# A nanobody against a Planifilum DUF4878 protein

The starting design is a nanobody that sets CDR1 and CDR2 against a loop of its target, while CDR3 and the framework reach a helix and nearby residues. The target is a DUF4878 domain-containing protein from Planifilum, possibly just one domain of it.

Target: MRNPWSAVWLILTAVFLWTGCKSNDLSDAEQAAVQFYKAVWVQGDLERAAAMLQDQKKAEDLRWRVEETRKIRPSNSAIFITESPQDPHIQPGLKTYLIYREADKKDYMVKVRNVGGKWRVISFKQSYSLKRGGYNSFETYERLSYEHPHTDWKKIENP

Starting nanobody: EVQLVESGGGLVQAGGSLRLSCAASGFTIRNSLTYWYRQAPGKEREWVAAIDQNGDTDYADSVKGRFTISRDNSKNTVYLQMNSLKPEDTAVYYCNVQEIDSDSYVDSYWGQGTQVTVSS

Predicted complex (target, then binder):
């Protein structure tokens, strides 16, 4: 008789290999921010994005953003990610990421918090201003590159 | 009813010029972020130019210096002036307008597209 335990191991191994193909060089916090970016601003996947939120009350802010993404239908193109230099005093369990999509020069912000060893999304924004940062109150890639030219941006070719 | 209508496409010789229009009705284009995209047969849609509600503009590297995006709020229209056209610019050109109110998304609209063909 085959042990059902053996089948469980094979399934876990296959799932693990599939999910681990993309990016072993990202921190867990960076990976959470990138996966949220992808769910909201590439895939338009409301269910997946909402599952990453710490506060389910923010799901209303997701719905219209997902609808926008579905209407725009963007390609999954390269991005640049950096931890925001504007929050140098934030505790290790709280990270703010700035994401720049090079193909159409769009800027995103994803803030994540560690809760019980798992990174959850607590805030997210996108820019509708090309150069000025505008009403979004976060740094755009263009402004940040000018004011902080030594910022270490990590390029992700296929997020 | 809301409409976005592109016009101004056509056949032009290499080195020539065309001016595309993206005319909006049913909403005001003043408070918008407008993109021009293009798509050639068998290729992915590609961003070309953008103008935001502040009048700031940006361009893809492949068109920078040759194309100019502008907005006329009195005619509720965004324009794409295309100079020094190359055969590689041959595509269907689309405008996408993202309507914004106080840095909040309202809605997003696509036109039907206008064909630009640049002969050698």
């Amino acid at each position: 008789m085959r042990n059902p335990w053996s089948a469980v191991w094979l399934i876990l191994t296959a799932v693990f290999l599939w999910t681990g193909c993309k990016s072993n060089d990202l921190s867990d916090a960076e990976q959470a921010a990138v996966q949220f970016y992808k769910a909201v601003w590439v895939q338009g996947d409301l269910e997946r994005a909402a599952a990453m939120l710490q506060d389910q009350k923010k799901a209303e802010d997701l719905r219209w953003r997902v609808e926008e993404t579905r209407k725009i239908r963007p390609s999954n193109s390269a991005i640049f990610i950096t931890e925001s230099p504007q929050d140098p005093h934030i505790q290790p369990g709280l990270k703010t990421y700035l994401i720049y999509r090079e193909a159409d020069k769009k800027d995103y912000m994803v803030k994540v918090r560690n809760v019980g060893g798992k990174w959850r999304v607590i805030s997210f924004k996108q820019s509708y201003s090309l150069k000025r940062g505008g009403y979004n109150s976060f740094e755009t890639y263009e402004r940040l590159s000018y004011e902080h030219p030594h910022t270490d941006w990590k390029k992700i070719e296929n997020p | 009813e809301v409409q976005l209508v592109e016009s101004g496409g056509g056949l032009v010789q290499a080195g020539g010029s065309l001016r595309l229009s993206c005319a909006a009705s049913g909403f005001t284009i003043r408070n918008s972020l407008t993109y021009w995209y293009r798509q050639a047969p068998g290729k992915e849609r590609e961003w070309v130019a953008a103008i935001d509600q502040n009048g700031d503009t940006d361009y893809a590297d492949s068109v920078k210096g040759r194309f100019t995006i502008s907005r006329d709020n009195s005619k509720n229209t965004v324009y794409l002036q295309m100079n020094s056209l190359k055969p590689e610019d041959t595509a269907v050109y689309y405008c996408n307008v993202q309507e914004i109110d106080s840095d909040s998304y309202v809605d997003s609209y696509w036109g039907q597209g206008t064909q630009v063909t640049v002969s050698s």

Numbering is sequential along each chain. Binder L33, A50, D52 and I100 gather around target Y128 and L130, while binder Y35 and W47 meet target K106 and K105. Every structure here, like every gain or loss, is computed rather than measured. Each step mutates the parent, the best nanobody so far.

## The CDRs and the target loop

What happens with D58G/D103G?

Result: Predicted affinity is lower. In CDR2, D58 forms a salt bridge with target K105, though near the like-charged E142; in CDR3, D103 only grazes target Y128. The variant has no reliable pose, but glycines plausibly give up the bridge and loosen both regions.

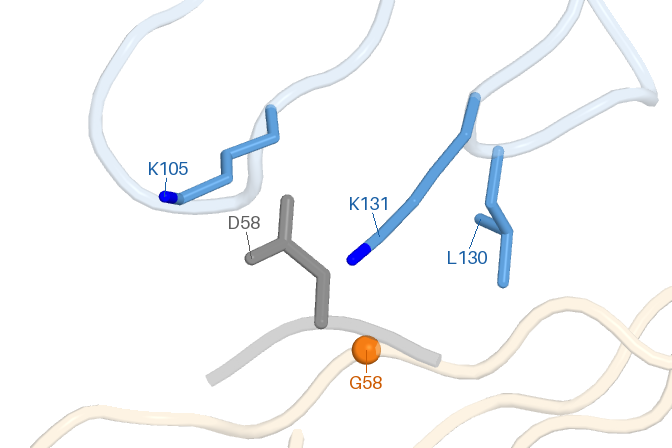
D58G beside target K105, L130 and K131, with the old side chain gray, the new one orange and target residues blue. Here and below, any dashes link polar atoms that lie close in one sampled model; some don't hold up in repeat predictions, and the text doesn't count them.

How does CDR3 respond to I100L/D103K/Y105R?

Result: The predicted effect is negative. Parent I100 rests against target Y128, and Y105 against target W64. The new arrangement is uncertain, so reshaping those contacts and adding positive charge are both suspects.

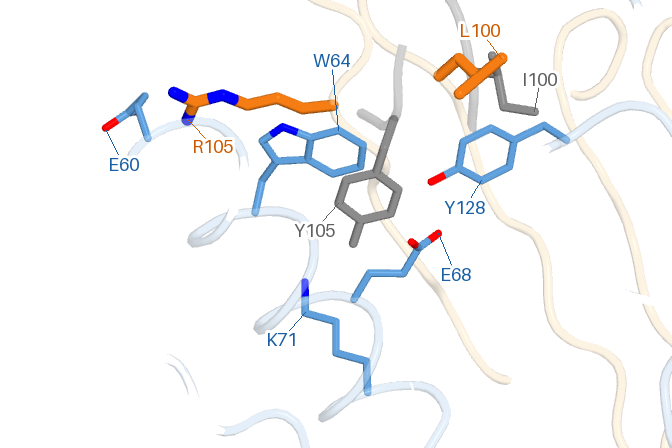
Y105R and I100L overlaid on the parent's pose, near target W64, E68 and Y128.

What about Y35R/D52R?

Result: Predicted binding is far weaker. Y35 in CDR1 lies along target K106, and D52 in CDR2 hydrogen-bonds to the target L130 backbone. No dependable pose emerges, but arginine would likely repel the lysine and fit poorly in the short aspartate's place.

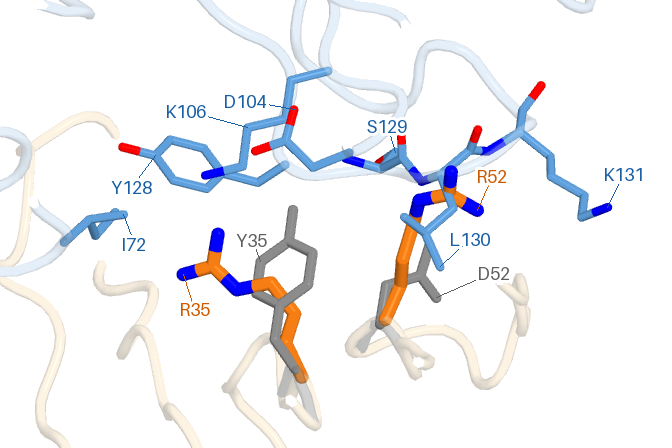
D52R and Y35R overlaid on the parent's pose, near target K106, S129 and L130.

What does L33I/Q53K do?

Result: It is expected to enhance affinity, and becomes the parent. I33 keeps leucine's contacts with target Y128 and L130, while the faint touch at position 53 shifts from target Y128 and S129 to Y135. Binder V106 gains contact with target W64, and binder W110 a hydrogen bond to target E68. The branched side chain may seat the nanobody better, but neither mutation is tested alone.

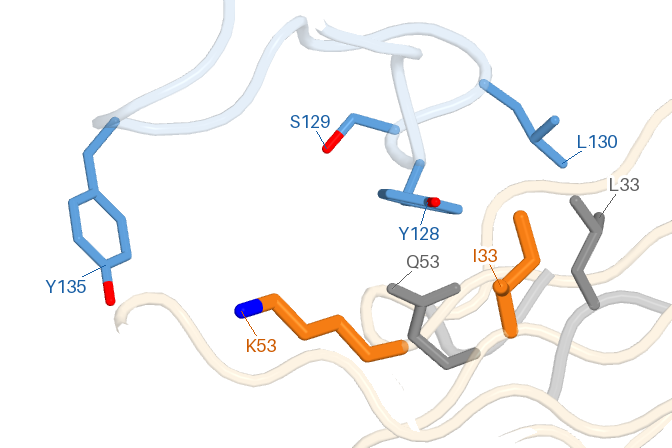
L33I and Q53K with target Y128, S129, L130 and Y135.

How does A50F/D52V/I100L fare?

Result: It is predicted to be highly damaging. A50 in CDR2 sits against target L130, and I100 against target Y128. Although the variant cannot be placed reliably, phenylalanine may crowd the leucine, and valine's side chain cannot make D52's hydrogen bond.

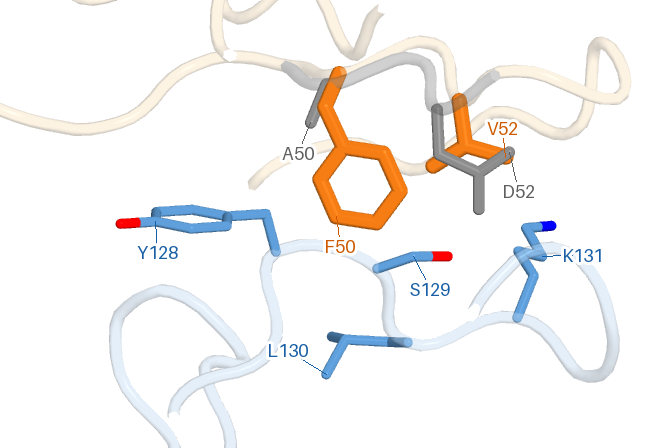
D52V and A50F with target Y128, S129, L130 and K131.

What follows from D58F/Q98I?

Result: Predicted affinity is much lower. D58 now bridges target K105 and K131, while Q98 in CDR3 brushes target E68 and Y128. The pose is unresolved; a bulky ring may suit the space beside the lysines poorly.

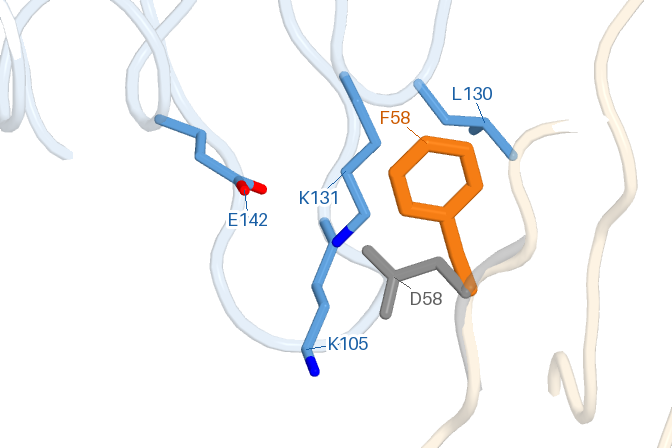
D58F overlaid on the parent's pose, near target K105, L130, K131 and E142.

And A50L/Q98W/V106Y?

Result: The predicted effect is strongly negative. All three side chains grow, at sites facing target L130, E68 and W64 respectively. Crowding is a reasonable guess, with no trustworthy pose to check it against.

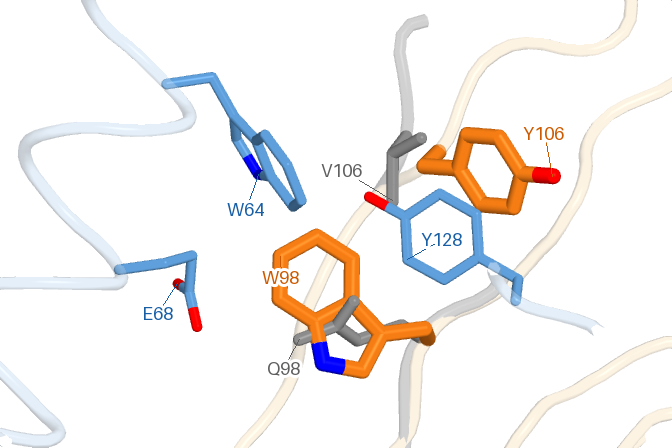
Q98W and V106Y overlaid on the parent's pose, near target W64, E68 and Y128.

## CDR2 and the neighboring lysines

What does D58A/D107P bring?

Result: Predicted binding is stronger, and both mutations carry forward. Position 58 trades its salt bridges for contact with target L130, and no longer puts a negative charge near target E142. A methyl group may suit this spot better than a charge. Position 107 in CDR3 makes no lasting contact before or after, though proline could stiffen the loop. The backbone of binder S104 gains a hydrogen bond to target W64, while binder Y59 and S108 lose contact with target K105 and E68 respectively.

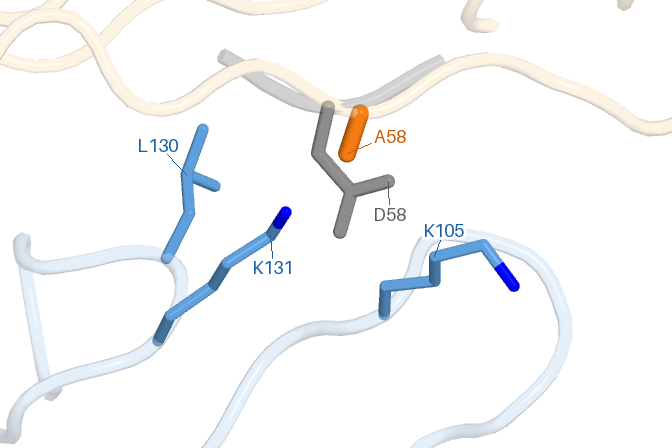
D58A with target K105, L130 and K131.

Where does A50M/Y105I lead?

Result: It is expected to reduce affinity sharply. The parent residues touch target L130 and W64 respectively, and the variant's placement is unclear. Methionine joins phenylalanine and leucine in suggesting little room at position 50, although each comes with other mutations.

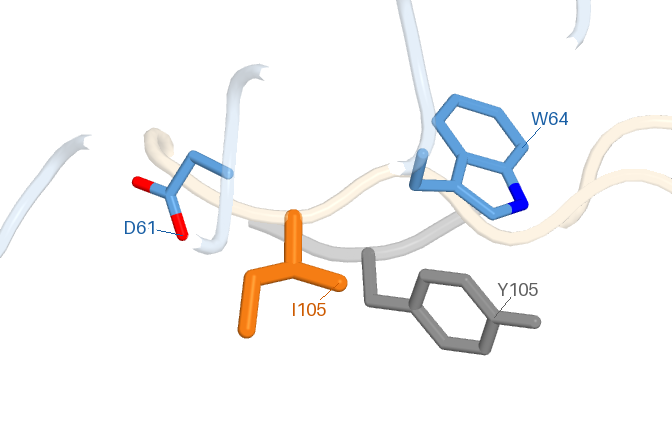
Y105I with target D61 and W64.

What is the effect of N54D/A58D?

Result: Predicted affinity falls steeply. D54 in CDR2 turns a light touch on target R132 into fuller contact, and D58 restores the bridge to target K105. However, position 58 leaves target L130 and again puts like charge near E142, and binder S104 loses its bond to target W64. A salt bridge evidently need not repay what it displaces.

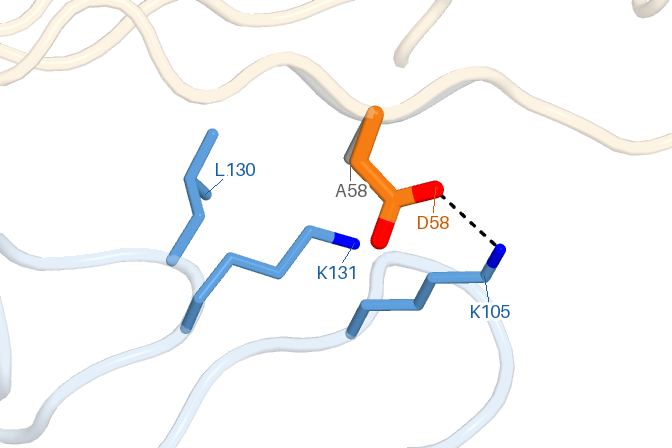
A58D with target K105, L130 and K131.

How about Y35S/S104D?

Result: Predicted binding is much weaker. Serine scarcely reaches target K106, where tyrosine made full contact, and binder Y37 loses its hydrogen bond to that lysine. In CDR3, the new aspartate loses the backbone bond to target W64, only skimming W64 and R65. Binder W110 also leaves target K71. A new salt bridge from binder D61 to target K105 apparently cannot compensate.

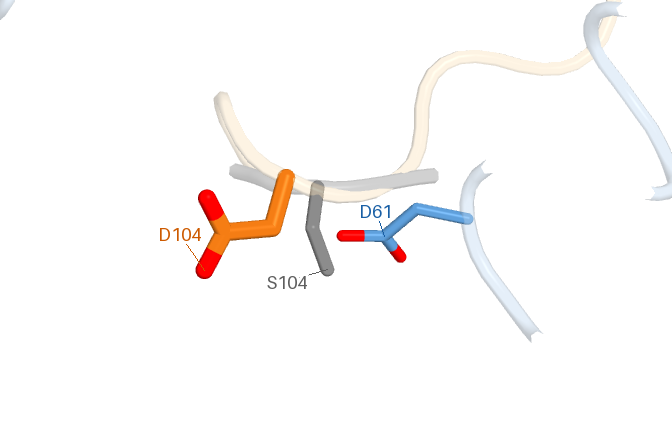
S104D beside target D61.

What comes of I51W/D52E?

Result: The pair is predicted to be very damaging. I51 in CDR2 hardly meets target L130, whereas D52 bonds to its backbone. The pose is uncertain. Glutamate keeps the charge but may be too long for that bond, and tryptophan could distort CDR2.

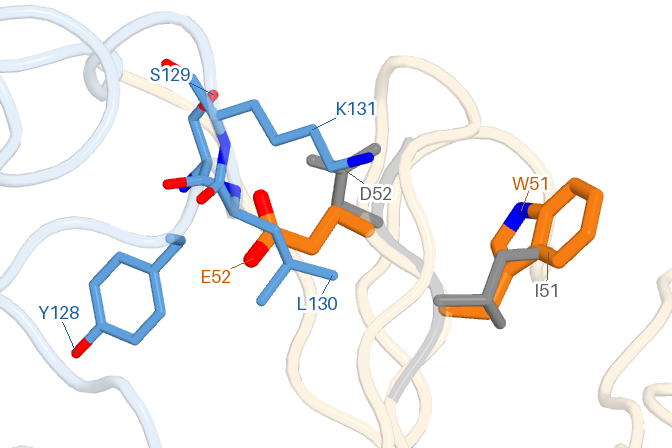
D52E and I51W overlaid on the parent's pose, near target Y128, S129, L130 and K131.

How does Y35L/A58Y compare?

Result: Predicted affinity is far lower. No reliable pose is found, but leucine removes the ring lying against target K106, and tyrosine, like phenylalanine earlier, may be too large beside target L130.

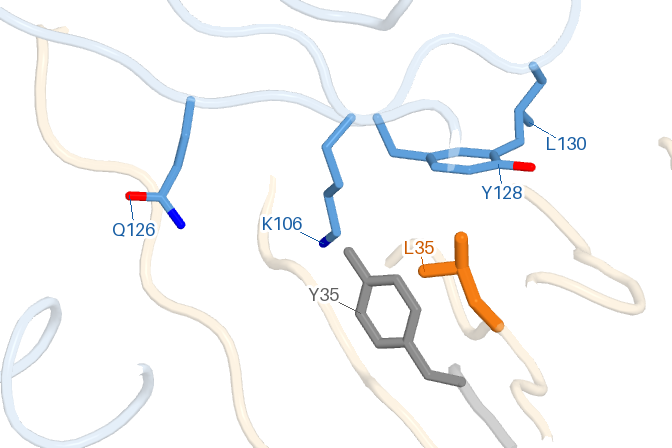
Y35L with target K106, Q126, Y128 and L130.

What about Y35R/A58E/N96S?

Result: The predicted effect is again strongly negative, with the pose unresolved. Arginine would face target K106, and glutamate would bring negative charge back near target E142. N96 in CDR3 only brushes target E68, so its share is unclear.

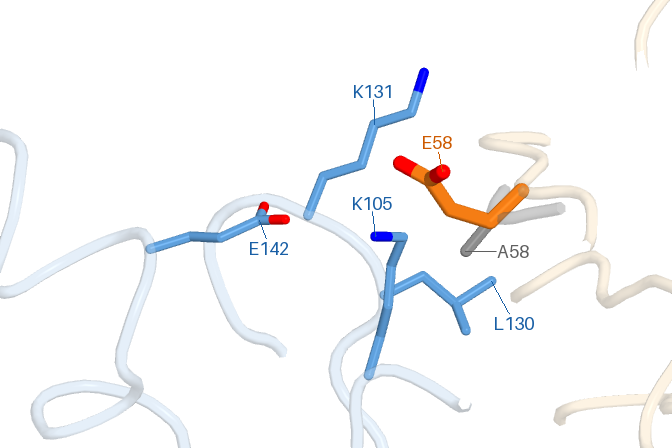
A58E with target K105, L130, K131 and E142.

## CDR3 and the target helix

What happens with D101Y/S104T/Y105H?

Result: The combination is predicted to be advantageous and is kept. T104 leans against target D61 in place of serine's backbone bond to target W64. H105 gives up tyrosine's contact with W64, and position 101 has no persistent contact either way. Binder D103 gains a salt bridge to target K125. CDR3 may settle differently, but the contacts do not single out a responsible mutation.

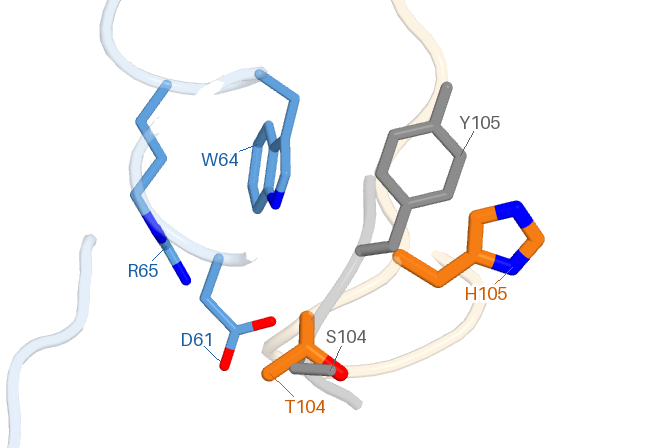
S104T and Y105H with target D61, W64 and R65.

## What this target wants from a binder

The best design carries L33I/Q53K/D58A/D101Y/S104T/Y105H/D107P, and its predicted binding is far stronger than the start's, with a confidently modelled interface.

Final nanobody: EVQLVESGGGLVQAGGSLRLSCAASGFTIRNSITYWYRQAPGKEREWVAAIDKNGDTAYADSVKGRFTISRDNSKNTVYLQMNSLKPEDTAVYYCNVQEIYSDTHVPSYWGQGTQVTVSS

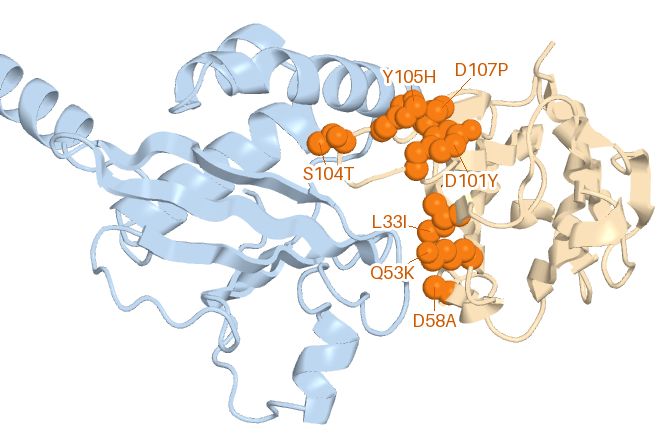
The final complex, with the target pale blue, the binder pale orange and side chains that differ from the start as orange spheres.

The predictions favor compact nonpolar side chains around target Y128 and L130: isoleucine at binder positions 33 and 100, and alanine at 50 and 58. They favor keeping binder D52 for its bond to the target backbone, and binder Y35 against target K106. In the framework, binder Y37 and W47 meet target K106 and K105, while binder W110 covers target E68, K71 and I72. In CDR3, acidic D103 pairs with target K125, and the modestly sized T104 and V106 meet target D61 and W64.

Because mutations always come in groups, single-position lessons remain inferences. Still, the predictions argue against enlarging binder position 50, replacing Y35 or D52, or putting a ring or an acid in place of A58.